Fitting a nanobody to a HARE-type helix-turn-helix protein

A protein surface that mixes acidic and basic side chains with small nonpolar patches and exposed backbone poses an awkward problem. A binder has to cover the nonpolar atoms while offering partners to the polar groups it strips of water. A nanobody faced such a site on its target, an HTH HARE-type domain-containing protein. All structures here were computed, and every effect on binding is a prediction drawn from them, not a measurement.

Target sequence: MKTTKKNTKKQTSKKQTAKKPQAAKNVPAEPAKKMSGLDAAAKVLAEAGEPMNAKAIVETALAKGYWATGGKTPQGTLHAAMSREIVAKQDKSRFRKAARGMFELNR

Starting nanobody: QVQLVESGGGLVRPGGSLRLSCAASGSIDSSYSWGWYRQAPGKQRELVARIDSNGSTNYADSVKGRFTISRDNAKNAVYLQMNSLKPEDTAVYYCNALNSYYSPKIYWGQGTQVTVSS

The predicted pose of the binder on its target:
């Protein structure tokens, strides 16, 4: 008789649904793990350790799953966004240009 | 084609100084931008300093005030004067050169070891 298969229900074993994370708890959209295009670019550049153009950055960020975009020209959008940060933040920008069209981390 | 060769690395005590050199063989001109990078064991390669064709410089925060990048267009060379060295500066140092207007290719040196230790 000692069955180990007692159907110890895990009825909500899954959980905790009771928790029902019921959205009702005002929990912020917590699993928003996707990073912005600029955060993804910073991560790609940090891992590469060399200057990259915006196309290469986008391709790497998408391939590694750091970023998702629905835009038609994500490399142009990212280029413009990094350039705007450089102009606006200068020494505090995450980015700098190593040459025309080539970006790297500004640490 | 271009080859870059770094030199001047070595062992030095904390607080000491070293001057790194990087010279190009092959066709490279004053329109190129140069940079120094470093990679410590187990870490990603990071920018140390960069100098553009107009002589404007940029430095990593960790080296500002201690390191100075300079260039000599007549010799097709770039230098890194490293003062007040700390153990955390221990790494392989690489130079690169690029001009994306002419070509997207980045030329890299093979690296020179800098070790700061008692």
């Amino acid at each position: 008789m000692k069955t180990t298969k007692k159907n110890t229900k895990k009825q909500t074993s899954k959980k905790q649904t009771a928790k029902k994370p019921q959205a009702a708890k005002n929990v912020p959209a917590e699993p928003a793990k996707k990073m912005s295009g600029l955060d993804a670019a910073a991560k790609v550049l940090a891992e590469a350790g060399e200057p990259m153009n915006a196309k290469a950055i986008v391709e790497t960020a998408l391939a590694k799953g750091y970023w998702a975009t629905g835009g038609k020209t994500p490399q142009g959008t990212l280029h413009a966004a990094m350039s705007r940060e450089i102009v606006a933040k200068q020494d505090k920008s995450r980015f700098r240009k190593a040459a025309r069209g080539m970006f790297e981390l500004n640490r | 084609q271009v080859q870059l060769v770094e030199s001047g690395g070595g062992l030095v005590r904390p607080g000491g100084s070293l001057r790194l050199s990087c010279a190009a063989s092959g066709s490279i001109d004053s329109s190129y931008s140069w940079g120094w990078y470093r990679q410590a064991p187990g870490k990603q390669r990071e920018l140390v300093a960069r100098i553009d064709s107009n002589g404007s410089t940029n430095y990593a925060d960790s080296v500002k005030g201690r390191f100075t990048i300079s260039r000599d267009n007549a010799k097709n060379a770039v230098y890194l004067q490293m003062n007040s060295l700390k153990p955390e500066d221990t790494a392989v140092y690489y130079c690169n050169a690029l001009n994306s207007y002419y070509s997207p290719k980045i030329y890299w040196g093979q690296g020179t070891q800098v070790t700061v230790s008692s």

Residues are numbered sequentially along each chain, not by an antibody scheme, and belong to the nanobody unless marked as the target's. The starting design met the target with both its framework and its CDR loops.

Step 1 combined N58Y in CDR2 with L98V and Y101E in CDR3. N58 had rested on target R96 and L98 on target P51, while Y101 grazed target R100. The variant was predicted to bind more tightly and became the current lead. Y58 lay against target R96 and N106, hydrogen bonding to N106 and the R107 backbone. V98 met target M102, and E101 touched target G101 and formed a backbone hydrogen bond with target R100. These gains apparently outweighed the loss of S100's contacts and of the salt bridge from R45 to target E50, though no single change could be credited.

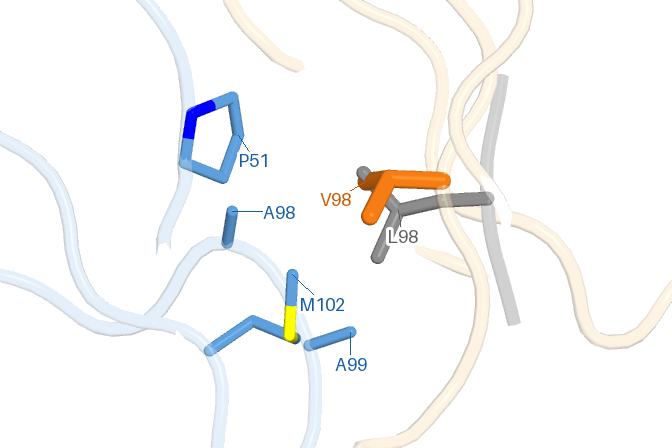
L98V, with the old side chain in gray, the new one in orange and target P51, A98, A99 and M102 in blue. These views use one predicted model apiece and draw its polar contacts as dashes; the text follows the consensus of the predictions, so the two can differ.

Step 2 tried R50K, V98L and N99D. R50, in CDR2, had lain against target A98 and formed a salt bridge with target E104, close to the like charge of target R96. V98 touched target M102, and N99 brushed target A99 and M102. Predicted binding was far weaker, and no reliable pose emerged. Lysine may not reproduce arginine's broad, flat charged group, but the other changes could also have been responsible.

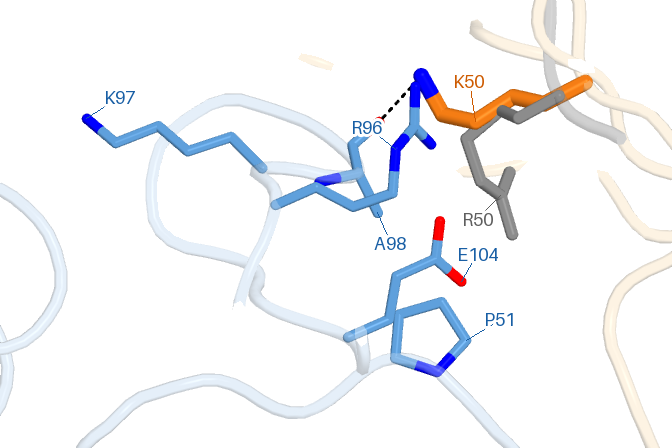
R50K beside target R96, A98 and E104.

Step 3 made N54D and Y58F in CDR2. N54 had no lasting contact, whereas Y58 lay on target R96 and N106 and hydrogen bonded to target N106 and R107. This pair was predicted to bind more tightly and was carried forward. D54 also lacked a steady partner, F58 kept only target R96, and framework Y37 gained contact with target E50. The contacts did not clearly explain the gain, but suggested that those hydrogen bonds were dispensable.

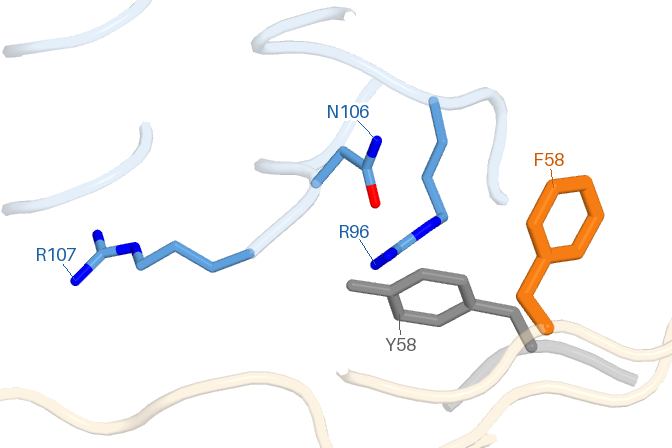
Y58F near target R96, N106 and R107.

Step 4 was a single CDR3 change, I106L, where isoleucine had sat against target P51 and M102. The variant was predicted to bind more tightly and took over as the current lead. L106 covered target E50 and P51. Elsewhere, R45 regained its salt bridge to target E50, D52 formed one with target R96, and V98 reached target A98. Moving the side chain's branch point probably let the wider interface settle.

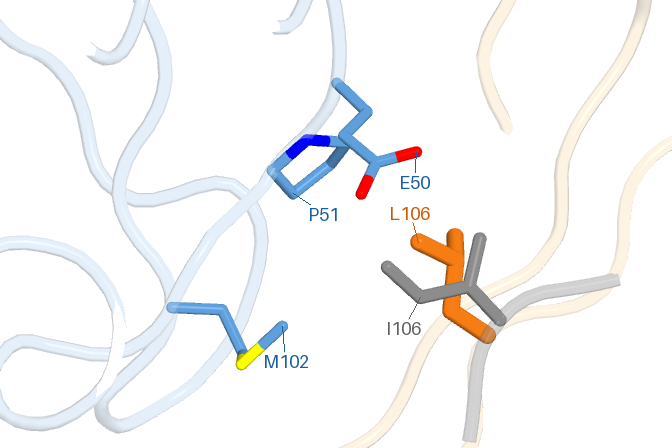
I106L with target E50, P51 and M102.

Step 5 brought together R50Y, V98M and L106R. R50 had paired with target E104, V98 touched target A98 and M102, and L106 covered target E50 and P51. The result was predicted to bind far more weakly and could not be placed with confidence. Losing a salt bridge while lengthening two packed side chains was plausibly too disruptive.

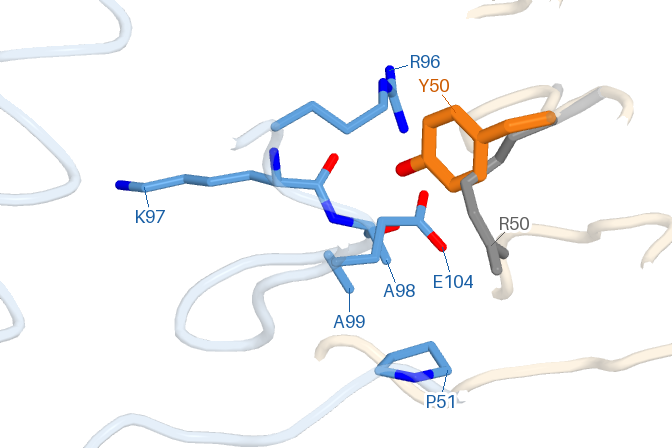
R50Y, laid onto the earlier design's pose, near target R96, A98 and E104.

Step 6 paired R50H with F58W, replacing the arginine that bridged to target E104 and the ring that, in the current lead, lay on target R96 and N106. Modelled binding was much weaker, with no dependable pose. Histidine is short and mostly neutral, and tryptophan may have been too bulky, so either could have been at fault.

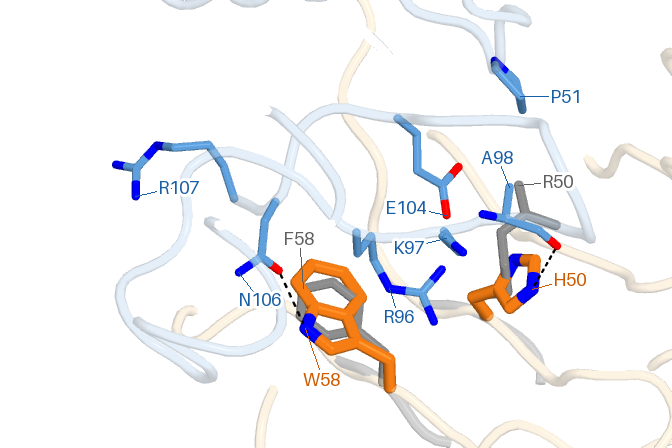
R50H and F58W with target R96, A98, E104 and N106.

Step 7 introduced R50L and D52E in CDR2. Both old residues had formed salt bridges, R50 with target E104 and D52 with target R96. The variant was predicted to bind far more weakly, and its placement was uncertain. Since D52E preserved its charge, removing the positive partner of target E104 seemed the likelier cause.

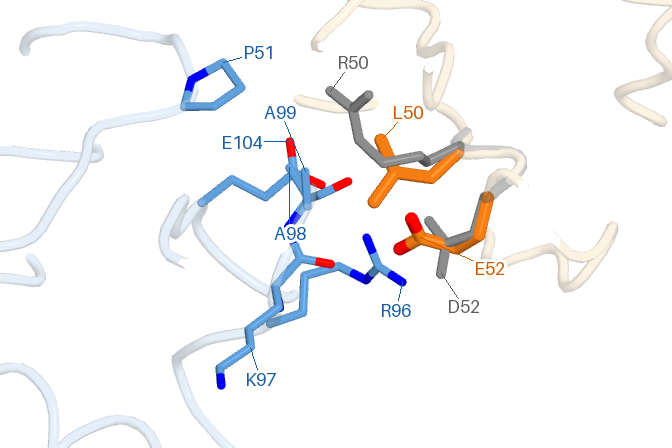
R50L and D52E, overlaid on the earlier design's pose, with target R96, A98 and E104.

Step 8 combined F58Q, V98L and S100E. F58 had contacted target R96 and N106, V98 had met target A98 and M102, and S100 had hydrogen bonded to the backbone of target R100. Much weaker binding was predicted, without a trustworthy pose. Three contact points had changed at once, so the cause remained open.

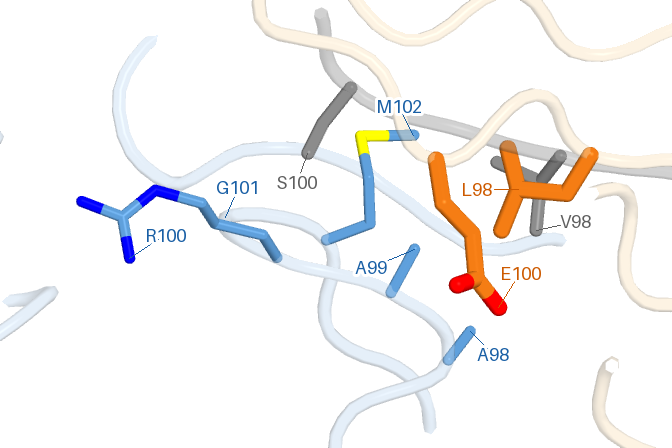
V98L and S100E beside target A98, R100 and M102.

Step 9 placed S100Y and P104H in CDR3, where serine had bonded to the backbone of target R100 and proline had leaned on target M102. This design was predicted to bind more weakly. Y100 lay against target R100 without the hydrogen bond, H104 only grazed target M102, and D61 lost its backbone bond to target R107. Giving up the rigid proline may also have loosened the loop.

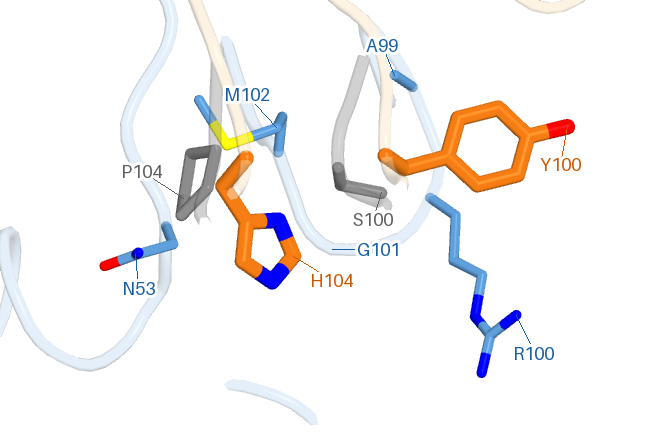
S100Y and P104H near target R100 and M102.

Step 10 tested S33N in CDR1 and N96R in CDR3. S33 had hydrogen bonded to the backbone of target A98, while N96 scarcely reached target P51. The pair was predicted to bind far more weakly and gave no convincing pose. Both replacements were larger, so crowding was a possible reason.

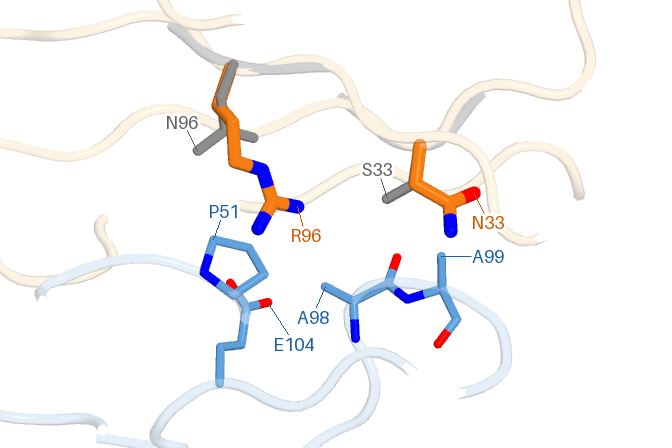
N96R and S33N, set on the earlier design's pose, with target P51, A98 and E104.

Step 11 made S100L alone, removing the hydroxyl at a position that had bonded to the backbone of target R100. Predicted binding became far weaker, and no pose could be trusted. The position seemed to suit a small polar residue, but the explanation was incomplete: step 1 had lost the same bond, and the larger tyrosine in step 9 had accompanied a milder setback.

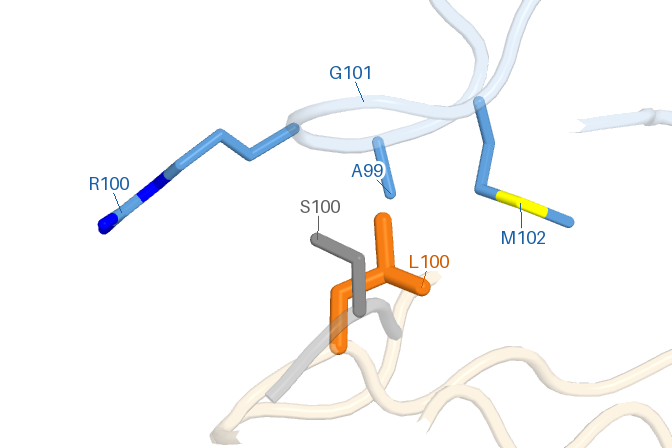
S100L with target A99, R100, G101 and M102.

Step 12 was F58L, at the ring resting on target R96 and N106. The variant was predicted to bind much more weakly. L58 kept only target R96, and Y37 lost its packing against target G49, E50 and P51. New contacts, from L47 to target R96 and a salt bridge from E101 to target R100, did not compensate. A flat ring at position 58 may have helped seat the whole framework face.

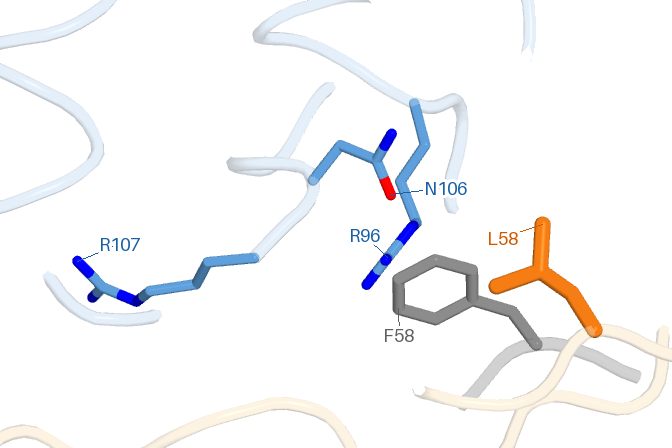
F58L beside target R96, N106 and R107.

Step 13 joined F58L to Y59L, changing both the ring on target R96 and N106 and a neighbor with no persistent contact. Binding was again predicted to be far weaker. L58 touched only target R96, L59 found no steady partner, and Y37 lost the same packing, which pointed once more to the missing ring at position 58.

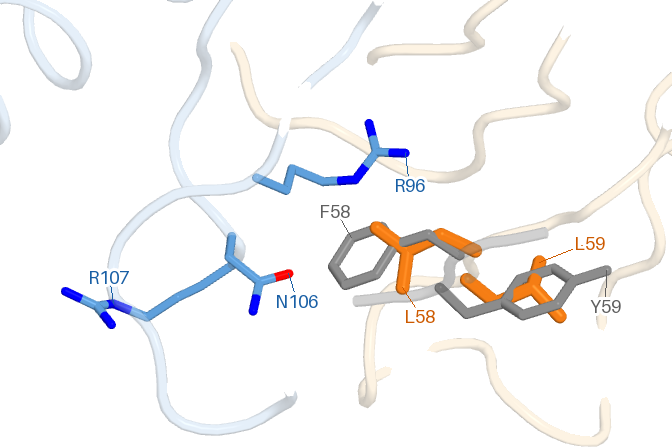
F58L and Y59L near target R96, N106 and R107.

Step 14 tried D52W, replacing the aspartate paired with target R96. The variant was predicted to bind about as tightly as the current lead and was not adopted. W52 hydrogen bonded to the backbone of target K97 and A98, and R50 no longer sat close to target R96, but D61 and S100 lost their bonds to the target backbone. Gains and losses seemingly cancelled.

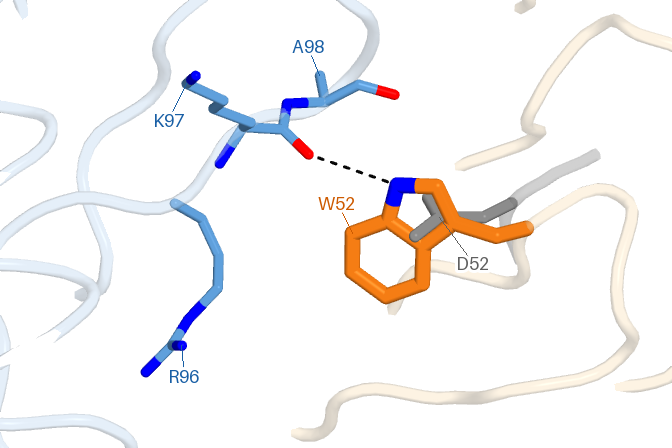
D52W with target R96, K97 and A98.

Step 15 combined F58E and V98L. F58 had covered target R96 and N106, and V98 had touched target A98 and M102. This design was predicted to bind far more weakly. E58 formed a salt bridge with target R96, and L98 spread over target P51, A98, A99 and M102, yet Y37 again lost its packing on target G49, E50 and P51. A complementary charge did not appear to substitute for the ring, although V98L may have contributed.

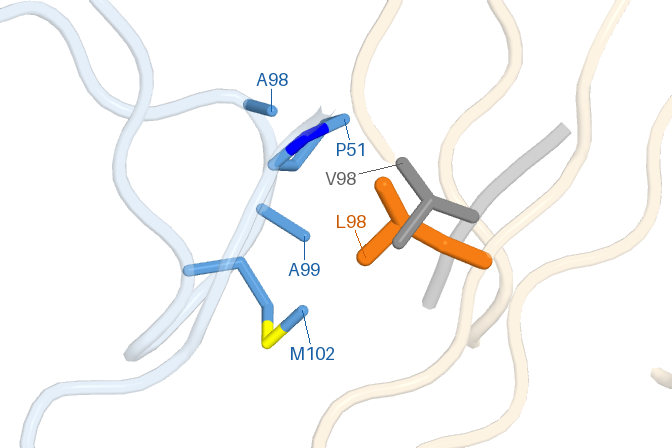
V98L among target P51, A98, A99 and M102.

Step 16 made F58I and L106Y, where F58 had met target R96 and N106 and L106 had met target E50 and P51. Far weaker binding was predicted, with no well-defined pose. Losing the ring at position 58 could have sufficed, and tyrosine may also have crowded position 106.

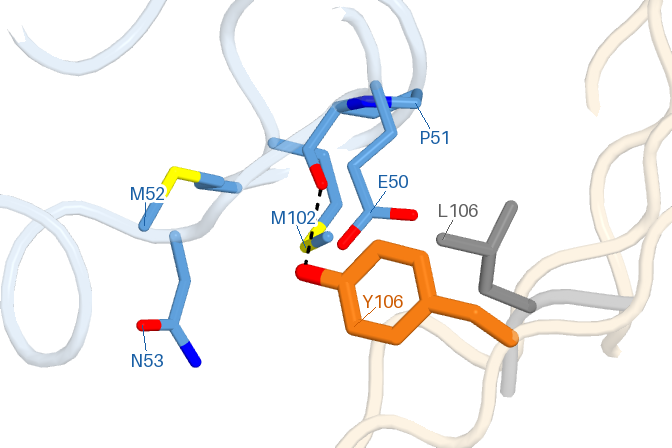
L106Y near target E50, P51 and M102.

Step 17 paired D52L with F58Y. D52 had formed a salt bridge with target R96, and F58 had lain on target R96 and N106. The variant was predicted to bind more tightly and became the current lead. L52 rested on target A98, while Y58 lay against target R96 and E104 and hydrogen bonded to target E104 and the K97 backbone. L47 and the backbone of Y59 engaged target N106, although W108 lost its hydrogen bond to target E50. Target R96 now sat near K64 instead of R50. Releasing that target arginine from D52 may have let the tyrosine find different partners than in step 1, but the two changes were not tested separately.

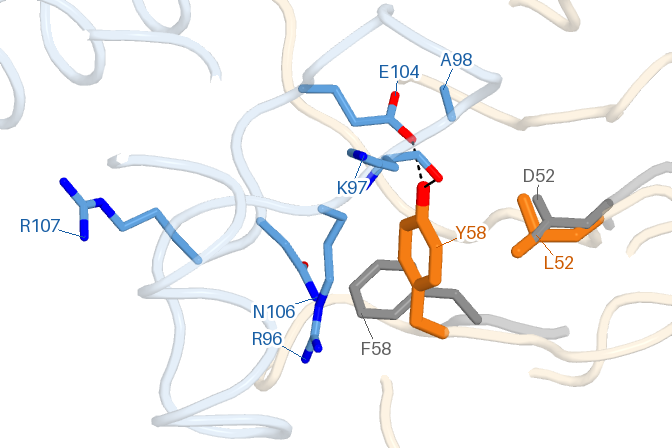
F58Y and D52L with target R96, K97, A98, E104 and N106.

The design from step 17 was the best overall, carrying D52L, N54D, N58Y, L98V, Y101E and I106L relative to the start. It was predicted to bind far more tightly than the starting nanobody, with a confidently modelled interface.

Final nanobody: QVQLVESGGGLVRPGGSLRLSCAASGSIDSSYSWGWYRQAPGKQRELVARILSDGSTYYADSVKGRFTISRDNAKNAVYLQMNSLKPEDTAVYYCNAVNSEYSPKLYWGQGTQVTVSS

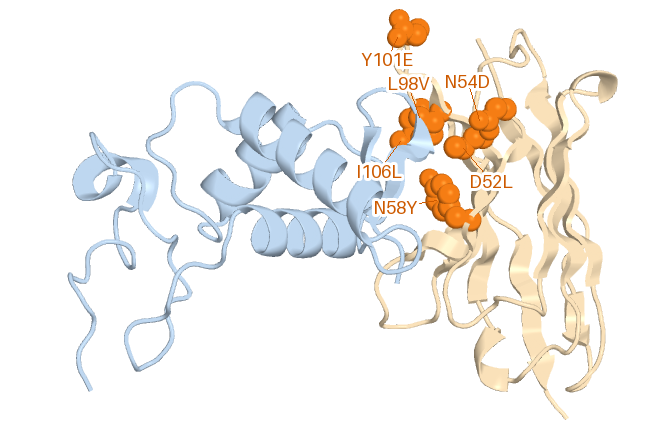
The whole final complex, with the target in pale blue, the nanobody in pale orange and side chains that differ from the start as orange spheres.

The predictions favored phenylalanine or tyrosine at position 58, lying against target R96, and moderate aliphatic side chains in CDR3: leucine at 106 on target E50 and P51 and, less certainly, valine at 98 on target M102. They favored keeping R50 opposite target E104, and the small polar S33 and S100 against the target backbone, although R50 and S33 were only ever replaced alongside other residues. Framework Y37, R45 and W108 held the target loop around E50, while D61 paired with the backbone of target R107. Position 52 was more permissive and did not need a charge.

The predictions disfavored trading the ring at 58 for an aliphatic or flexible polar side chain, replacing S100, and combinations that removed R50 or enlarged the residues at 33, 98 or 106. A new salt bridge did not rescue predicted binding when Y37 lost its packing on the target.